The target is a PIN domain nuclease from Sphingomonas, a component of a toxin-antitoxin system.

Target sequence: MKLLIDTHVAIWWALGNEKLSLQGRALIGDPGNDISVSIATLWEIAVKNALQRSEPIGVSVDTAARLMDEAGFDVLAIERRHLLAIERLPLHHRDPFDRMLVAQAAVDGYRLVTHDRALAAYGDHVLLV

Starting binder sequence: QSPRWRARRLLRRIVLEEVAEEAAGASERQRRKGKRVLLYDIQQGITDIEELVAKYREFMARQ

In silico complex, binder last:
Amino acid sequence: MKLLIDTHVAIWWALGNEKLSLQGRALIGDPGNDISVSIATLWEIAVKNALQRSEPIGVSVDTAARLMDEAGFDVLAIERRHLLAIERLPLHHRDPFDRMLVAQAAVDGYRLVTHDRALAAYGDHVLLV
Amino acid sequence: QSPRWRARRLLRRIVLEEVAEEAAGASERQRRKGKRVLLYDIQQGITDIEELVAKYREFMARQ
């Protein structure tokens, strides 16, 4: 399967954090799956760090980028087709970073792996872990 | 970062250095998959370097 993983799932996997379910670990560890993170994840970390709020996972942008490279994740760029898709996305969720991930997954044929139950409203291509 | 995370990261680095020649001959997609499989094996509790190297080589040979 082509899997797009969200910010928390990506960092939890890379750090071996037990907050990631056994299902999530098995999905990402399965060599039959192709794993991507979005550049939107790094953007989210940068925005939240710049606002001096709690870091989503307690790491800098540079550390997050290194962890994802070391974990062997592909990094998915944001393209115009993803931006166009956001305008049509039903308003089940308001977080712009999560909406980008949902749009990228829908457009590029990924399943979105997330811990956020609210994203399940977008359909069966959302895998809750 | 926890001490367990640092130990796991060091273990992974040692194994990847040991298999660097095999990895260099593989495609980037295969190398990325090898990195994930290795990290998963370490997270399952495997700490023996020779075992990890053998499992990595077996996986890469099947690609």

Nothing here is measured: every structure and every outcome is a computed prediction.

Problem. The first step makes the swap p.Gln43Glu in the binder's second helix. How does it compare with the starting design, the initial reference?

Solution. It ranks worse. Gln43 hydrogen-bonds to the backbone of target Trp13, and glutamate lacks the amide that can donate such a bond. That loss may matter, but the complex is modelled too uncertainly to tell.

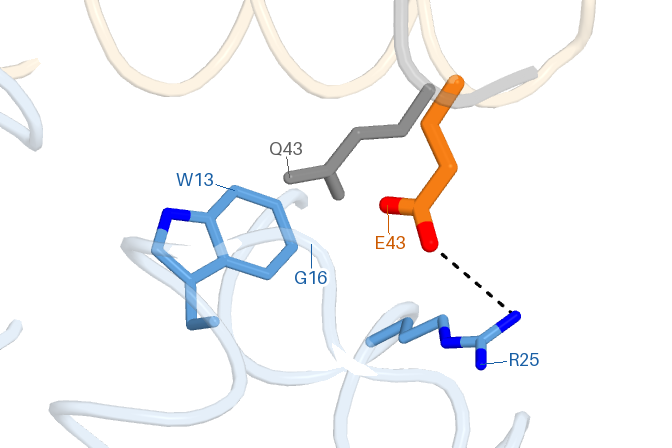
The swap p.Gln43Glu near target Trp13, Gly16 and Arg25, with the old side chain gray, the new one orange and target residues blue. In every panel, a dashed line is a polar contact in that particular model; the text goes by what most predictions agree on, which may be fewer bonds.

Problem. What does p.Lys33Trp, earlier in the same helix, do?

Solution. The predicted effect is strongly negative. Lys33 hydrogen-bonds to the backbone of target Pro31 and forms a salt bridge with target Asp34. Tryptophan yields no reliable binding arrangement, plausibly because a bulky, neutral ring cannot replace a flexible, positive side chain.

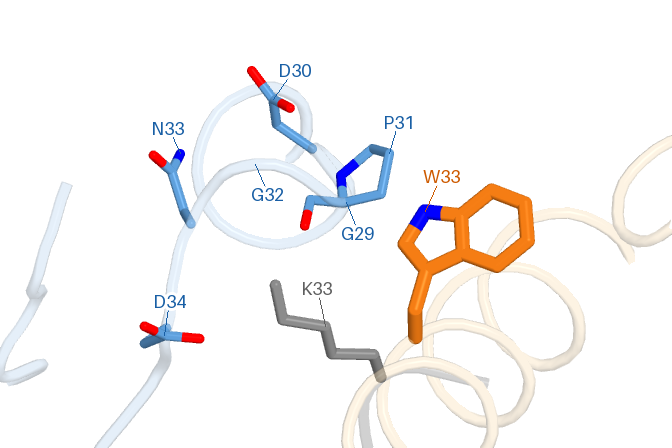
The swap p.Lys33Trp near target Pro31, Asn33 and Asp34.

Problem. How does p.Arg36Ala, in the middle of the second helix, fare?

Solution. Predicted affinity decreases sharply. Arg36 hydrogen-bonds to the target backbone at Ile28, Asp30 and Asn33 and lies against target Ile35 and Phe73. Alanine's methyl group presumably falls short of all these partners, and the binder's placement becomes uncertain.

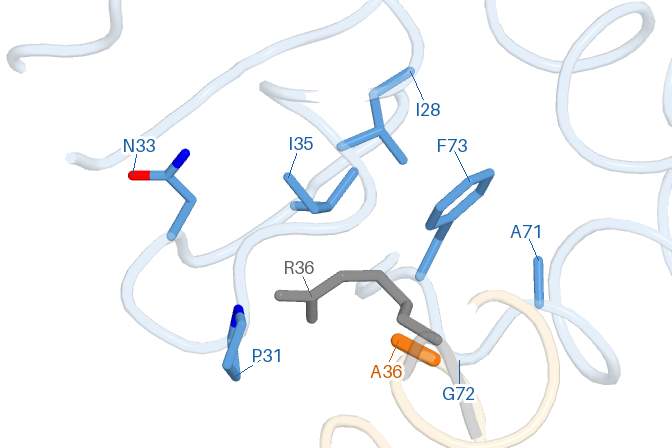
The swap p.Arg36Ala near target Ile28, Asn33, Ile35 and Phe73.

Problem. What happens with p.Arg36His?

Solution. The ranking is essentially unchanged, and arginine stays. Histidine hydrogen-bonds to the backbone of target Ile28 and Ala71 and nestles against target Trp13, Ile28, Ile35 and Phe73. Binder Lys33 gains a backbone bond to target Asn33, while binder Tyr40 loses touch with target Arg25. A compact polar ring seems able to fill arginine's role.

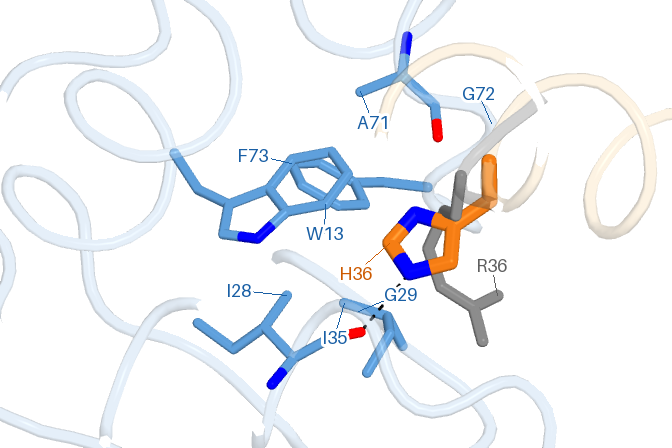
The swap p.Arg36His near target Trp13, Ile28, Ile35, Ala71 and Phe73.

Problem. Where does p.Arg36Ser rank?

Solution. It ranks worse than the reference, and no dependable complex emerges. Serine can form hydrogen bonds, but it is probably too short to reach the target backbone and hydrophobic side chains that arginine and histidine both engage.

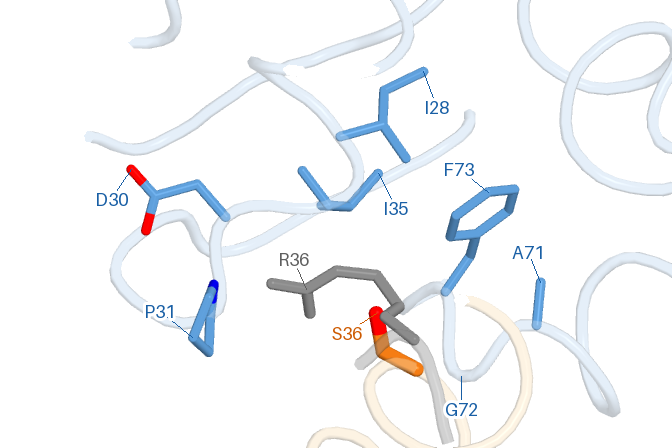
The swap p.Arg36Ser near target Ile28, Asp30, Ile35 and Phe73.

Problem. Back at binder position 33, what is the effect of p.Lys33Asp?

Solution. The predicted effect is negative. The swap puts an acid where lysine pairs with target Asp34, and it removes the donor for the backbone of target Pro31. Charge repulsion is a reasonable guess, although the model is too unsure to show it.

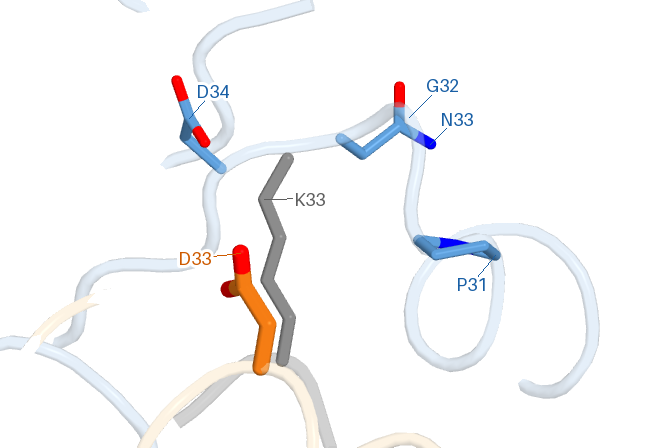
The swap p.Lys33Asp near target Pro31 and Asp34.

Problem. How does the binder respond to p.Arg36Tyr?

Solution. It ranks far worse, with no trustworthy position on the target. Histidine is tolerated here, so a ring as such is acceptable. Tyrosine's longer, rigid side chain may be unable to fit against target Ile35 and Phe73 while also bonding to the backbone.

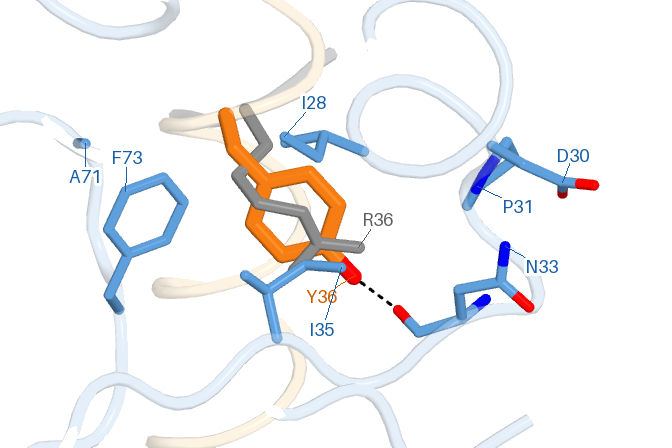
The swap p.Arg36Tyr near target Ile28, Asn33, Ile35 and Phe73.

Problem. One turn further along the helix, what does p.Leu39Gln do?

Solution. Predicted affinity increases, and this design becomes the reference. Leucine only rests against target Trp13, whereas glutamine keeps that contact and adds a hydrogen bond to its backbone. The bond appears to outweigh losses elsewhere: binder Arg12 and Lys35 stop packing against target Glu70 and Gly72, respectively, and binder Arg36 gives up its bond to target Asp30.

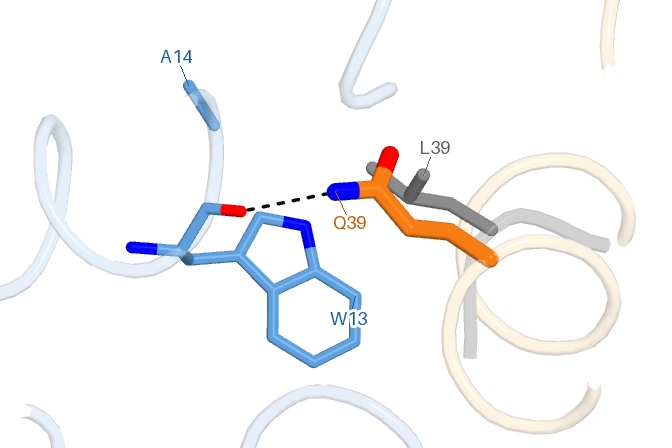
The swap p.Leu39Gln beside target Trp13 and Ala14.

Problem. With Gln39 in place, how does p.Trp5Asn in the binder's first helix compare?

Solution. The predicted effect is neutral, so the reference stands. Trp5 lies against target Leu15 and bonds to its backbone, while asparagine merely grazes Leu15 and Gly16. Binder Arg9 loses its salt bridge to target Glu70, and binder Arg36 gains contact with target Trp13. A large ring at position 5 seems dispensable.

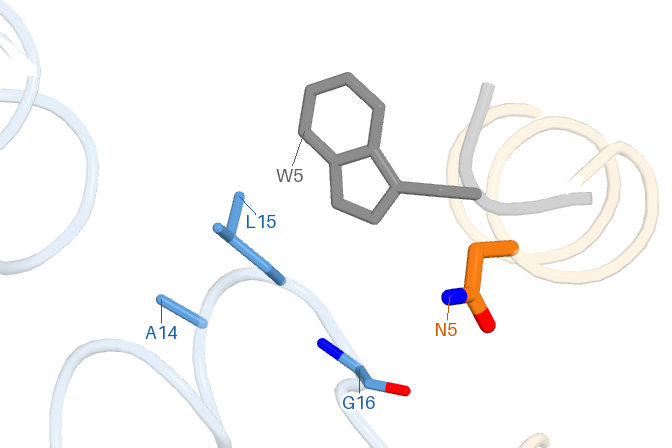
The swap p.Trp5Asn near target Leu15 and Gly16.

Problem. What follows from p.Lys33Leu?

Solution. The design ranks worse. Leucine preserves lysine's packing against target Pro31 but loses both the backbone bond and the salt bridge to target Asp34. Binder Arg36 regains its bond to target Asp30, evidently without making up the difference. Together with tryptophan and aspartate, this suggests that lysine's charged tip matters.

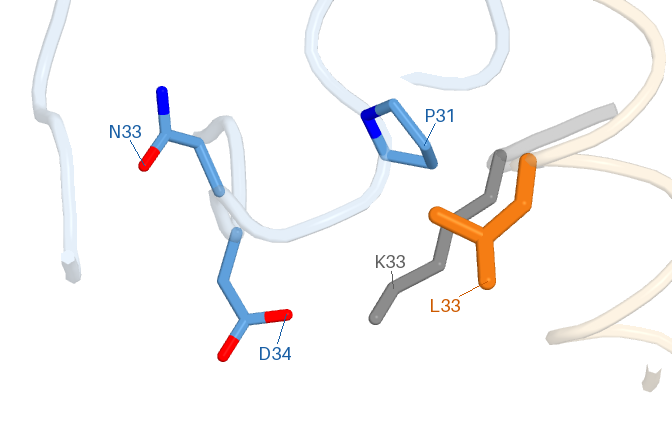
The swap p.Lys33Leu near target Pro31 and Asp34.

Problem. Is p.Gln43Lys better or worse than the reference?

Solution. Predicted affinity decreases. Glutamine's bond to the backbone of target Trp13 disappears, and lysine only brushes target Gly16. A positive charge may also be unwelcome near target Arg25.

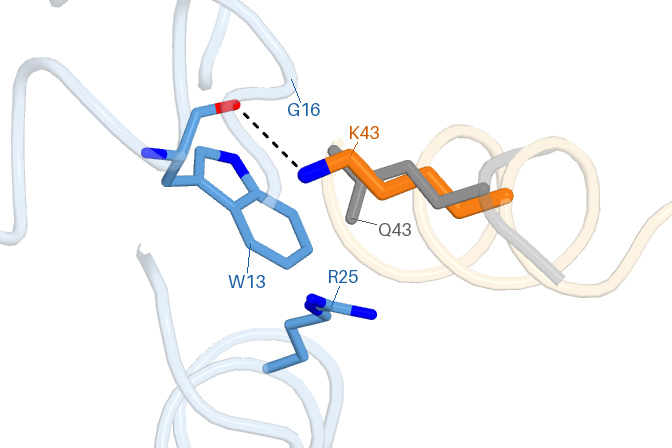
The swap p.Gln43Lys near target Trp13, Gly16 and Arg25.

Problem. This step applies p.Gln43Glu to the reference carrying Gln39. What is the result?

Solution. The predicted effect is positive, and Glu43 joins the reference. It trades the backbone bond to target Trp13 for a salt bridge with target Arg25. Binder Gln39 adds a further hydrogen bond to Trp13, and binder Lys35 again meets target Gly72.

The same swap ranks worse in the first step, where the only difference is Leu39. A likely reading is that Gln39 takes over the bonding to Trp13 and frees position 43 to carry a charge.

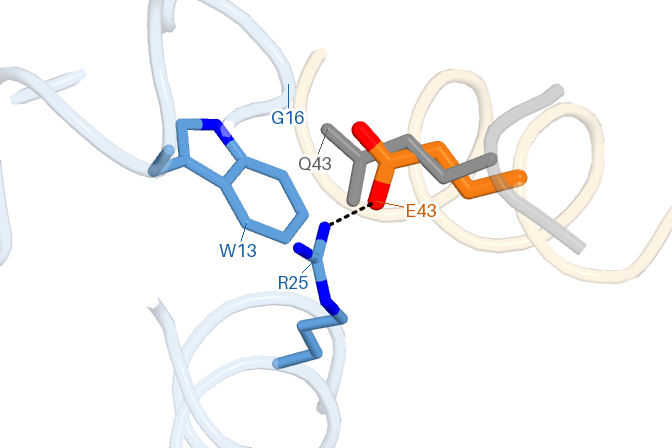
The swap p.Gln43Glu near target Trp13, Gly16 and Arg25.

Problem. With Gln39 and Glu43 both carried forward, what does p.Gln39Glu do?

Solution. It ranks worse. Glutamine's bonds and packing with target Trp13 vanish, and glutamate finds no lasting partner, probably because it cannot donate a hydrogen bond. The binder's first helix also gains some packing but loses polar contacts with target Glu18 and Glu70.

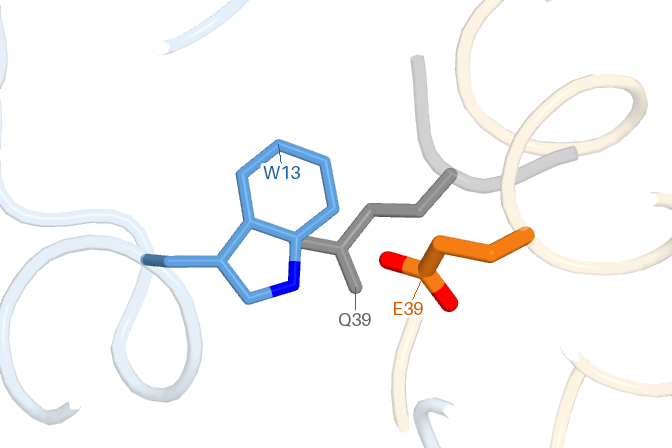
The swap p.Gln39Glu beside target Trp13.

Problem. How does p.Arg29Tyr, early in the second helix, fare?

Solution. Predicted affinity decreases. Arginine forms a salt bridge with target Asp34, whereas tyrosine hydrogen-bonds to that residue and leans against it. As at binder position 33, Asp34 seems to favor a positive partner over a neutral one.

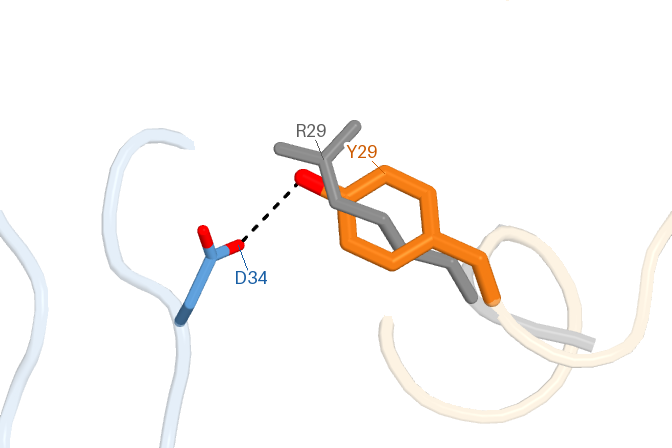
The swap p.Arg29Tyr beside target Asp34.

Problem. What is the effect of p.Arg36Trp?

Solution. The predicted effect is strongly negative. In the reference, Arg36 bonds to the backbone of target Ile28 and Asn33 and fits against target Ile28, Ile35 and Phe73. With tryptophan, no convincing complex is modelled. Like tyrosine, it may be too large and rigid for this site.

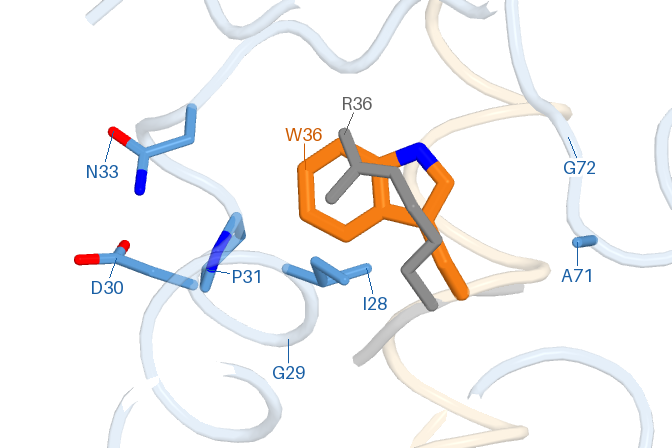
The swap p.Arg36Trp near target Ile28, Asn33 and Ala71.

Problem. Returning to the first helix, where does p.Trp5Tyr rank?

Solution. It ranks better and becomes the reference. Tyrosine keeps the packing against target Leu15 but drops the bond that tryptophan makes, in the preceding reference, to the backbone of target Ala14. Binder Glu43 also loses its salt bridge with target Arg25. These contacts do not explain the gain.

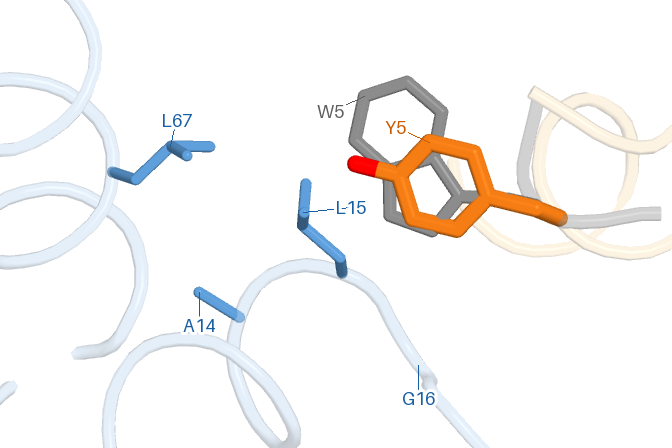
The swap p.Trp5Tyr near target Ala14, Leu15, Gly16 and Leu67.

The best design overall carries p.Trp5Tyr, p.Leu39Gln and p.Gln43Glu. It ranks far better than the starting design, and its interface is predicted with confidence.

Final binder sequence: QSPRYRARRLLRRIVLEEVAEEAAGASERQRRKGKRVLQYDIEQGITDIEELVAKYREFMARQ

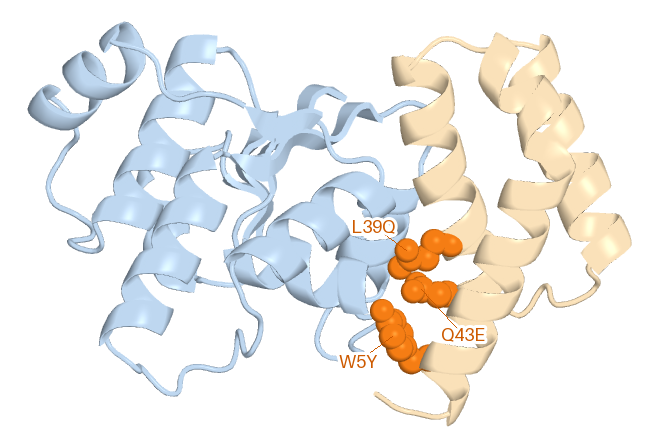
The whole final complex, with the target pale blue, the binder pale orange and the side chains that differ from the start as orange spheres.

Against this target, the predictions favor a second helix that pairs hydrogen bonds to the target backbone with close packing. Binder position 36 needs a side chain that does both around target Ile28, Ile35 and Phe73. Arginine and histidine serve, while small residues and the larger aromatics are best avoided. Arg29 and Lys33 supply positive charge to target Asp34, and every neutral or acidic replacement tried ranks worse.

At binder position 39, the predictions favor glutamine, which bonds to target Trp13, over leucine or glutamate. At position 43, lysine is disfavored, and glutamate helps with Gln39 but hurts with Leu39, though its salt bridge is absent from the final model. Position 5, beside target Leu15, is more forgiving: asparagine matches tryptophan, and tyrosine improves on it.

The remaining predicted contacts are untested by any swap. In the binder's first helix, Arg4 pairs with target Glu18, and Arg9 and Arg12 engage target Glu70. Binder Arg32 and Lys35 lie against target Gly72, binder Val37 and Phe59 cover target Pro31, and binder Tyr40 rests on target Arg25, Ala26 and Gly29.